Interviewer: How does a nanobody grip a site where oily and aromatic side chains lie among charged ones? The target is an IS1595 family transposase from a Spiroplasma endosymbiont of Notiophilus biguttatus.

Target: MNILDIINKFPNQESCIKFLEEIRWNNKPKCLFCFSEKVNSVLKESRYKCKKCHKFFSVTAQTIFHHTRVPLQKWFILIVLMANAKKSLSSSQASRDLNLRLATVWKMMHKIRKAMANDEIRLTA

Starting nanobody: QVQLQESGGGLVQAGGSLRLSCTTSGLISRISVMSWFRQAPGEEREFVGAILWLDDTPDYADSVKGRFTISRDNAKNTFYLQMNSLKTEDTAVYYCAALRIRILSKKPDKVYWGQGTQVTVSS

In silico complex, binder last:
């Protein structure tokens, strides 16, 4: 999978969220805290409220995307760039390619490296 | 797979302290969240607290905030629940749970459970 494939498949934030919802819980969310299936979608906020424990959560909760202000498409592109690189991808190059501050990209790349060490990345397949 | 074993439970007087341990084995690097739950007799299992493995961000149930602390020791593959100022209503079987978030592998979340350890707080 290359960058053009990501842009075509995930043109906006909504499409990225829909993809994560499908992957993470097949559009059948459970509370991440008490595991109750009794959850309400919070209209226009892309998150859920548990009817049992009253906590809020989203499809990105407790993932590397948690509380990110960076569009998910840029995260997907960075993951693909890092997964496809035959040599180390520089933070400076990724900063320019994604139009993000260097410090932001450095933190994102660090989180992605940690996630890669913990699990396989399948977004590129 | 991930295997979990709790220890450190027992009988303690109200106002006392106890530290529970959860020893993890198997694919520990694949754990995304470590959590504690408890279940009192005749009640449903209740969330106690969690810590996100990647950045150590804790989250606690309101009923235990300020009294309980979650920590870990990566060298010992051990996850702790420090319980202070214990009350009789804290009496329960305590379970550790490991949540493996596999979203980057295009798979649903997976939860692994320990067998539980009894905590009894007497007045």
């Amino acid at each position: 999978m290359n960058i053009l494939d990501i842009i075509n498949k995930f043109p906006n934030q909504e499409s990225c969220i829909k993809f994560l919802e499908e992957i993470r819980w097949n559009n059948k969310p459970k509370c991440l805290f008490c595991f109750s299936e009794k959850v309400n979608s919070v209209l226009k906020e892309s998150r859920y409220k548990c009817k049992k424990c009253h906590k809020f959560f989203s499809v990105t909760a407790q993932t590397i995307f948690h509380h990110t202000r960076v569009p998910l498409q840029k995260w997907f592109i960075l993951i693909v760039l890092m997964a496809n690189a035959k040599k180390s991808l520089s933070s400076s190059q990724a900063s320019r390619d994604l139009n993000l501050r260097l410090a932001t990209v450095w933190k994102m790349m660090h989180k992605i490296r940690k996630a890669m060490a913990n699990d396989e990345i399948r977004l590129t397949a | 797979q991930v295997q979990l074993q709790e220890s450190g439970g027992g009988l303690v007087q109200a106002g006392g302290s106890l530290r529970l341990s959860c020893t993890t084995s198997g694919l520990i690097s694949r754990i995304s969240v470590m959590s504690w739950f408890r279940q009192a007799p005749g009640e449903e299992r209740e969330f106690v607290g969690a810590i996100l493995w990647l950045d150590d961000t804790p989250d606690y149930a309101d009923s235990v905030k300020g009294r309980f602390t979650i920590s870990r020791d990566n060298a010992k593959n051990t996850f702790y629940l420090q319980m202070n100022s214990l009350k009789t209503e804290d009496t329960a079987v305590y379970y550790c749970a490991a949540l493996r978030i596999r979203i980057l592998s295009k798979k649903p979340d997976k939860v692994y459970w320990g067998q539980g350890t009894q905590v009894t707080v007497s007045s």

Designer: It must cover the oily patches without stranding polar groups. Every structure and outcome here reflects a computed view of the interface, not a laboratory measurement. Numbering is sequential along each chain, not by antibody convention, and each trial modifies the incumbent, the best design so far.

Interviewer: In the binder's CDR3 loop, Ile103 touches target Leu20, Ile23, Arg24 and Thr63, while Lys106 touches target Ile23, Arg122 and Leu123. What happens with valine in place of Ile103 and proline in place of Lys106?

Designer: Predicted binding deteriorates sharply, and no reliable pose emerges. Proline cannot replace lysine's hydrogen bond to the target's Arg122 backbone and may distort the loop, though neither change is isolated.

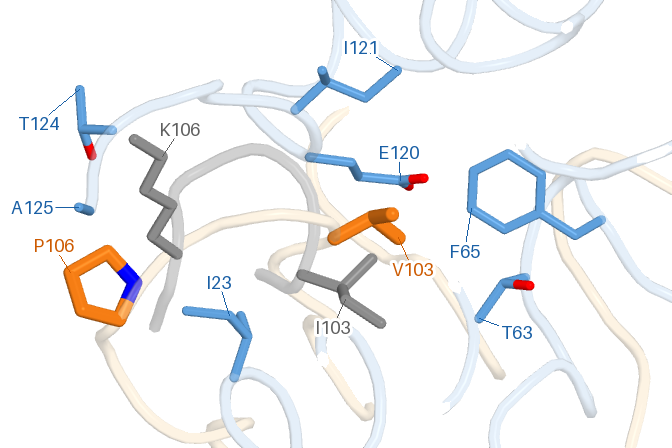
Valine in place of Ile103 and proline in place of Lys106, with old side chains gray, new ones orange, and target residues including Ile23, Thr63 and Phe65 blue. Each close-up shows one of several predicted models, with close polar atoms joined by dashes; the text counts only contacts that most of the models share.

Interviewer: Binder Arg30 touches target Asn118 and pairs with Asp119; binder Leu54 grazes target Ile64. Do glutamine in place of Arg30 and isoleucine in place of Leu54 make a weaker binder?

Designer: Not weaker, about equivalent in the prediction, so the incumbent stays. Gln30 only brushes target Asn118, while Ile54 meets target Ile64 and Lys111 and makes a backbone hydrogen bond to Lys114. Gains may offset losses.

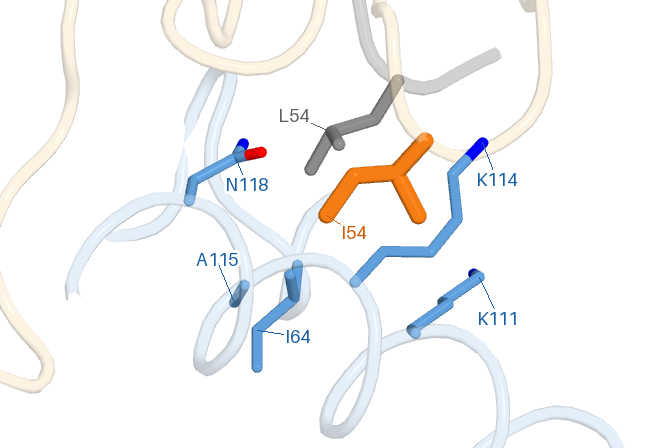
Isoleucine in place of Leu54, with target Ile64, Lys111 and Lys114.

Interviewer: Would asparagine in place of Arg30, giving up that same salt bridge, hurt the grip?

Designer: Yes, it is expected to weaken, and the pose becomes uncertain. Asparagine may be too short here, and no second change offers compensation.

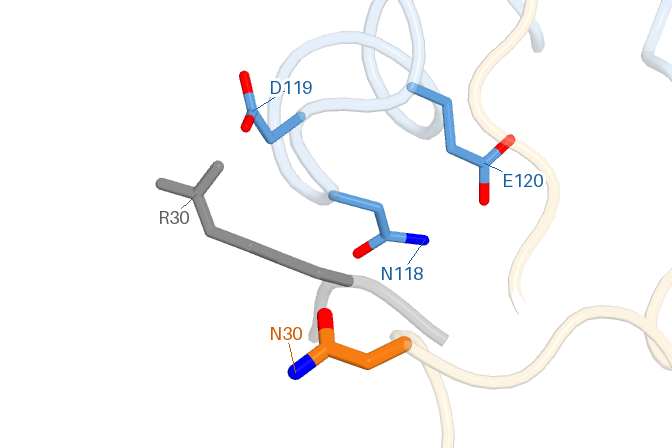
Asparagine in place of Arg30, with target Asn118 and Asp119.

Interviewer: Binder Arg100 has no steady partner, and Asp109 forms a salt bridge with target Arg24. Tell me whether tyrosine in place of Arg100 and tryptophan in place of Asp109 leave binding better or worse.

Designer: Far worse, as modelled, with no dependable pose. Losing the charge pair or adding two bulky rings could be responsible.

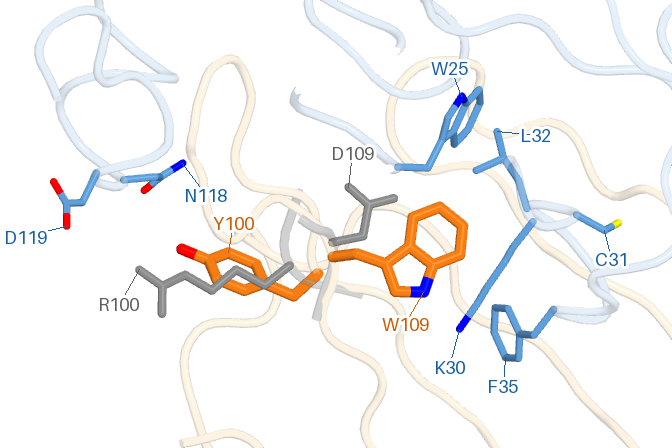
Tryptophan in place of Asp109 and tyrosine in place of Arg100, with target Trp25, Phe35 and Asn118.

Interviewer: Binder Ser32 lacks a stable contact, while Ser105 hydrogen-bonds to the target's Glu120 backbone. What happens with asparagine in place of Ser32 and threonine in place of Ser105?

Designer: Predicted binding improves greatly, and this becomes the incumbent. Asn32 hydrogen-bonds to the target's Gln62 backbone, and Thr105 rests against target Glu120 and Ile121. Binder Ser35 also gains a bond to the target's Phe33 backbone. Asparagine's reach and threonine's extra methyl may both help.

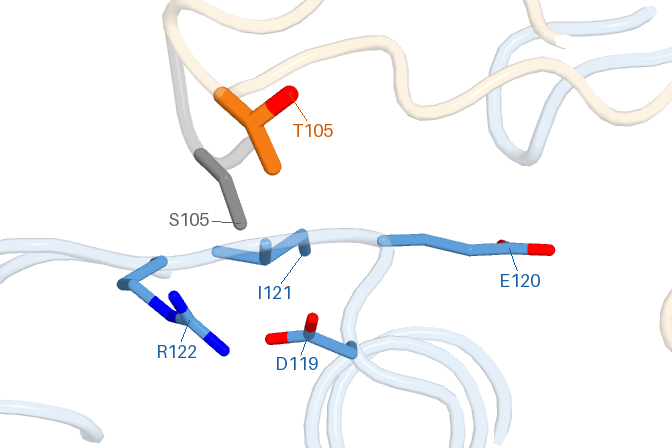
Threonine in place of Ser105, with target Glu120 and Ile121.

Interviewer: Binder Leu99 covers target Leu32 and Phe35, and Ile101 meets target Arg24 and Thr63. Do isoleucine in place of Leu99 and valine in place of Ile101 weaken binding?

Designer: Yes, the computed binding is much weaker. Both lose those partners, with Val101 contacting target Gln62 and Ile99 just grazing it. Shape seems to matter beyond oiliness alone.

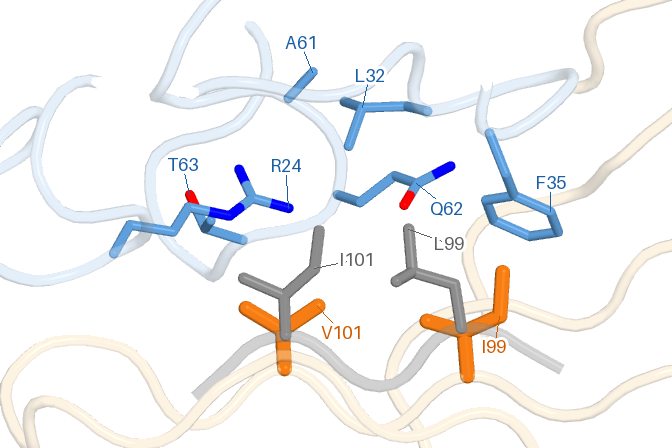
Valine in place of Ile101 and isoleucine in place of Leu99, with target Leu32, Phe35 and Gln62.

Interviewer: Binder Asp59, in CDR2, touches target Phe33 and pairs with Lys55. Would tyrosine in place of Asp59, again with isoleucine in place of Leu99, hurt the grip?

Designer: Yes, badly, the prediction says. Ile99 keeps leucine's partners this time, while Tyr59 touches target Lys55 without a salt bridge. That suggests the charge matters, although isoleucine may share the blame.

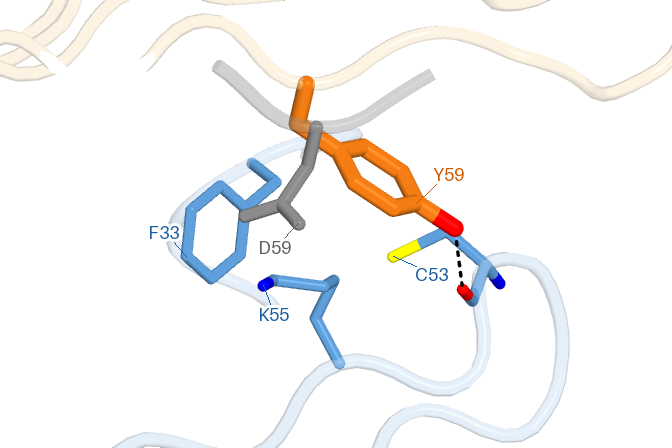
Tyrosine in place of Asp59, with target Phe33 and Lys55.

Interviewer: Binder Asp55 hydrogen-bonds to target Gln62, and Val111 leans on target Phe35. Is binding better or worse with tyrosine in place of Asp55 and asparagine in place of Val111?

Designer: Far worse by prediction, without a trustworthy pose. A polar amide probably suits the phenyl ring poorly, and tyrosine may crowd CDR2.

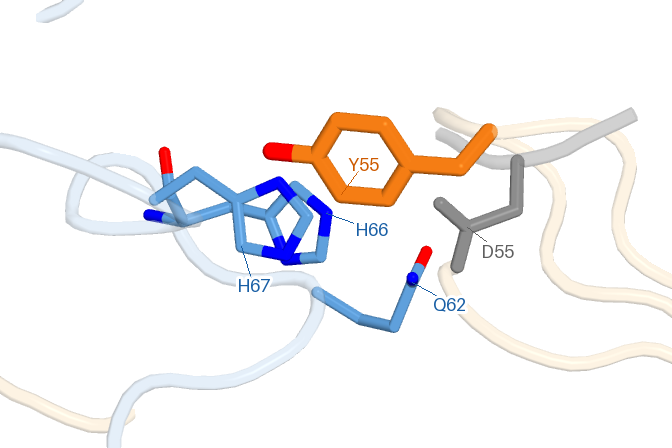
Tyrosine in place of Asp55, laid onto the earlier design's pose, with target Gln62 and His66.

Interviewer: What happens with just glutamate in place of Asp55, that partner of target Gln62?

Designer: Binding is predicted to improve, and the change carries forward. Glu55 lies against target His66 and hydrogen-bonds to it. The extra methylene probably lets the same charge reach a better partner.

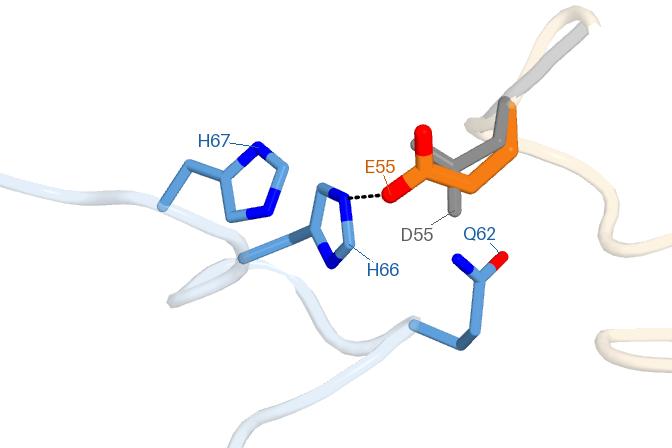
Glutamate in place of Asp55, with target Gln62, His66 and His67.

Interviewer: Binder Arg100 now hydrogen-bonds to the target's Asn118 backbone. Does asparagine in place of Arg100 make a weaker binder?

Designer: Yes, weaker as modelled. Asn100 finds no lasting partner, and binder Arg102 loses target Glu120. Arginine's length is probably needed to span the gap.

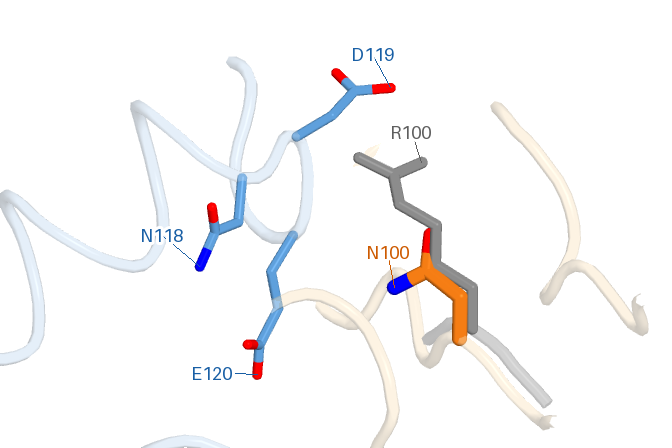
Asparagine in place of Arg100, with target Asn118 and Glu120.

Interviewer: Binder Trp53 makes a backbone hydrogen bond to target Gln62, and Leu99 still covers target Leu32 and Phe35. Would leucine in place of Trp53 and tyrosine in place of Leu99 hurt?

Designer: Yes, the expected grip is far weaker. Tyr99 keeps the packing and adds a hydrogen bond to target Arg24, but Leu53 scarcely reaches target Gln62. Tryptophan may hold CDR2 in shape, though tyrosine's bulk could also cost something.

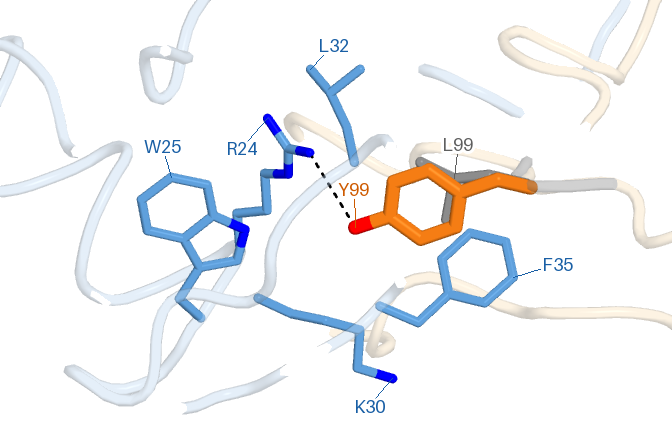
Tyrosine in place of Leu99, with target Arg24, Leu32 and Phe35.

Interviewer: Binder Glu55 holds target His66. Binder Leu104 sits among target Leu20, Phe65 and Ile121, pairing backbones with Glu120 and Arg122. Are serine in place of Glu55 and valine in place of Leu104 better or worse?

Designer: Far worse, by prediction. Both make only glancing contacts, and the hydrogen bonds at both positions disappear. The shorter side chains probably cannot reach their partners.

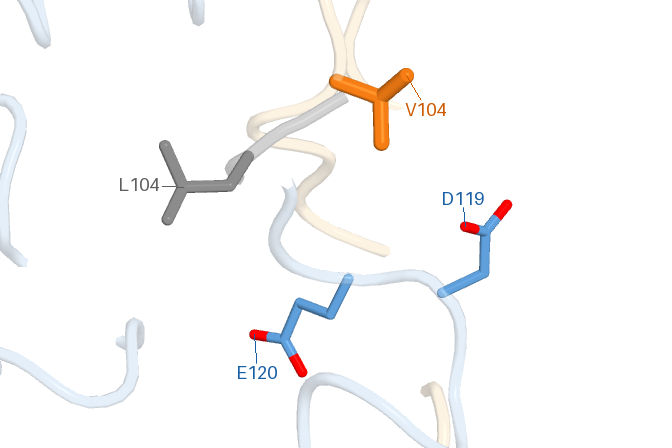
Valine in place of Leu104, the old binder laid onto the new pose, with target Asp119 and Glu120.

Interviewer: Binder Leu54 now contacts target Gln62 and His66, while Asp59 still pairs with target Lys55. What happens with tyrosine in place of each?

Designer: Modelled binding deteriorates steeply. Tyr54 meets target Gln62, Thr63 and Ile64 but loses leucine's backbone bond to Gln62, and Tyr59 merely skims target Phe33. Either lost polar link could explain it.

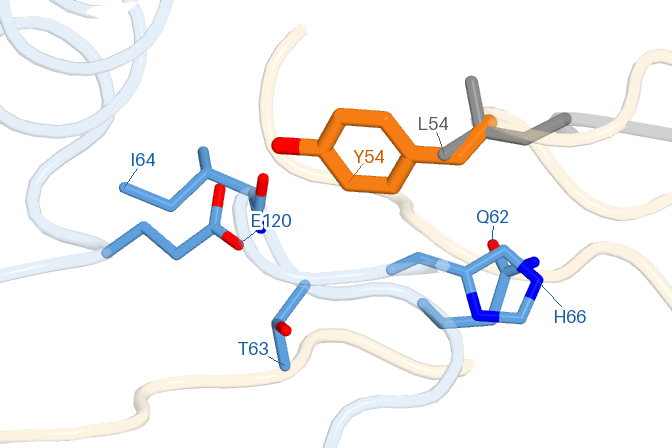
Tyrosine in place of Leu54, with target Gln62, Thr63 and Ile64.

Interviewer: Binder Ile103 touches target Leu20, Arg24, Thr63 and Phe65, and Pro108 grazes target Arg24. Do valine in place of Ile103 and glycine in place of Pro108 weaken binding?

Designer: No, it is predicted to be stronger, and both join the incumbent. Val103 keeps target Thr63, Phe65 and a backbone bond with Glu120, while Gly108 still grazes target Arg24. Binder Leu104 trades target Phe65 for Phe19. These contacts don't clearly explain the gain; glycine may let the loop settle.

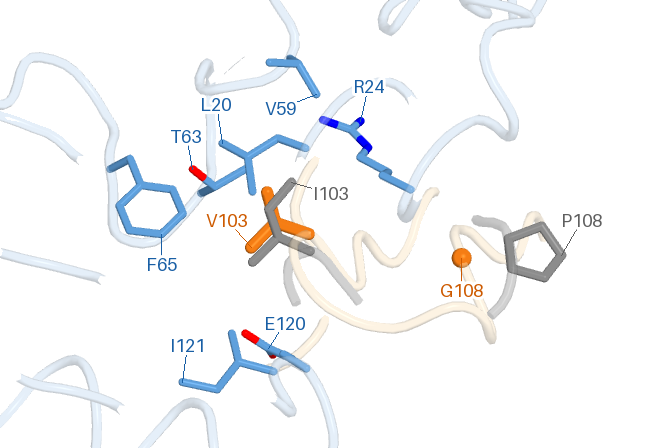
Valine in place of Ile103 and glycine in place of Pro108, with target Arg24, Thr63 and Phe65.

Interviewer: Binder Ser35 bonds to the target's Phe33 backbone, and Leu54 lies against target Gln62 and His66. Would proline in place of Ser35 and aspartate in place of Leu54 hurt?

Designer: Yes, predicted binding falls heavily, and the pose is unresolved. Proline removes the hydroxyl and may disturb the strand, while aspartate may bury a charge.

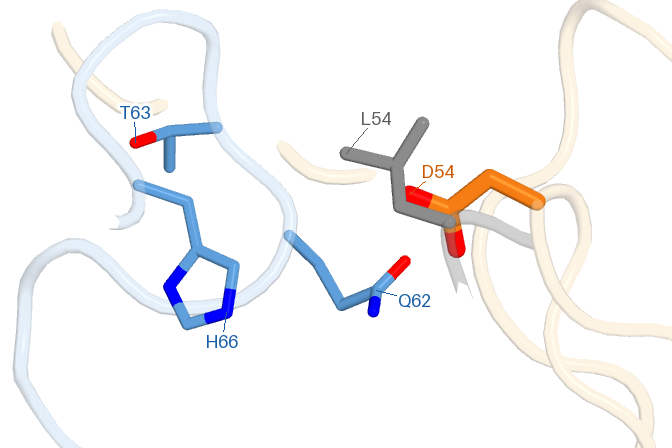
Aspartate in place of Leu54, with target Gln62 and His66.

Interviewer: Binder Thr105 now only brushes target Ile23, Arg24, Asp119 and Glu120. Is tryptophan in place of Thr105, with valine in place of the hydrogen-bonding Ser35, better or worse?

Designer: Far worse as computed, with no convincing pose. Valine cannot supply serine's bond, and tryptophan may not fit.

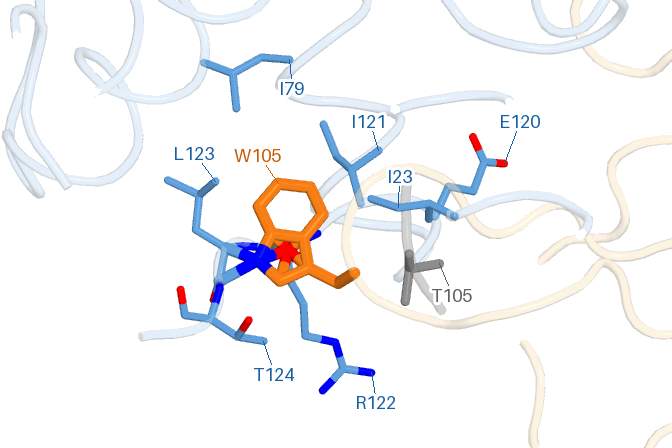
Tryptophan in place of Thr105, with target Ile23, Glu120 and Ile121.

Interviewer: Binder Leu52 touches target Phe33 and Gln62, and Val111 touches target Phe35. What happens with phenylalanine in place of Leu52 and glycine in place of Val111?

Designer: Predicted binding deteriorates greatly. Phe52 keeps both partners, but Gly111 hardly reaches target Phe35, binder Phe37 loses that ring, and binder Ser35 loses its hydrogen bond. Uncovering the ring is a plausible cause, though phenylalanine may also displace its neighbours.

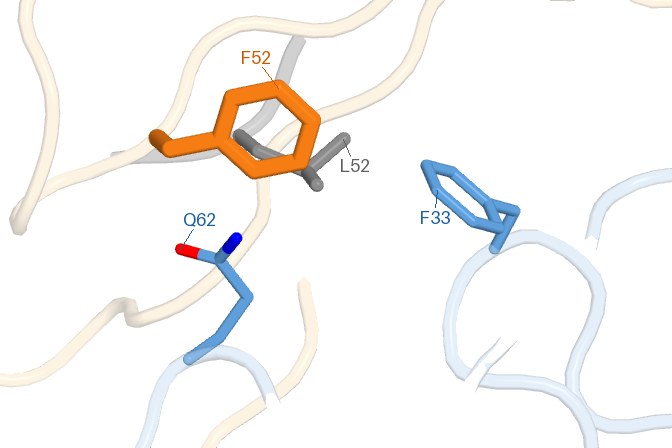
Phenylalanine in place of Leu52, with target Phe33 and Gln62.

Interviewer: Which design comes out best overall?

Designer: The one carrying Asn32, Glu55, Val103, Thr105 and Gly108. It is predicted to bind far better than the start, with a confidently modelled interface.

Its sequence: QVQLQESGGGLVQAGGSLRLSCTTSGLISRINVMSWFRQAPGEEREFVGAILWLEDTPDYADSVKGRFTISRDNAKNTFYLQMNSLKTEDTAVYYCAALRIRVLTKKGDKVYWGQGTQVTVSS

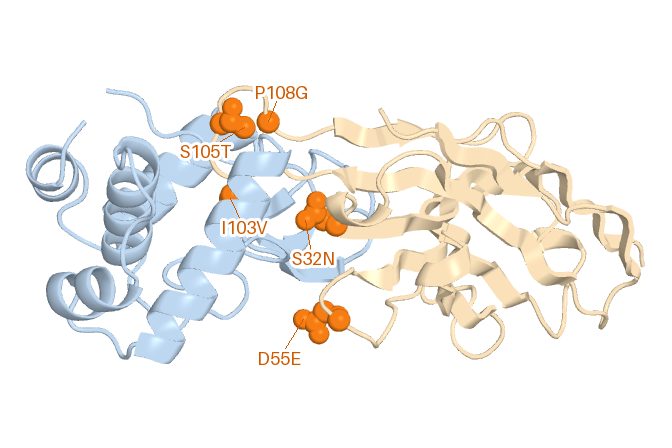
The whole final complex, target pale blue and binder pale orange, with side chains that differ from the start as orange spheres.

Interviewer: What does this target want from a binder?

Designer: The predictions favor close hydrophobic cover for target Leu32, Phe33 and Phe35, supplied by binder Leu99 and Val111 with framework Phe37, Phe47 and Trp113. They favor aliphatic side chains at binder 101, 103 and 104, with Leu104 reaching the target's helices and pairing backbones with its Glu120 and Arg122.

They also favor polar groups of suitable length: binder Asn32, Ser35 and Arg100 for the target's backbone, Glu55 for its His66, and Asp59 and Asp109 for its Lys55 and Arg24. They disfavor aromatic rings replacing those acids, shorter side chains at binder 100, 104 or 111, and proline at 35 or 106. Most of this comes from paired changes, so the clearest single-position preferences are glutamate over aspartate at 55, and arginine over asparagine at 30 and 100.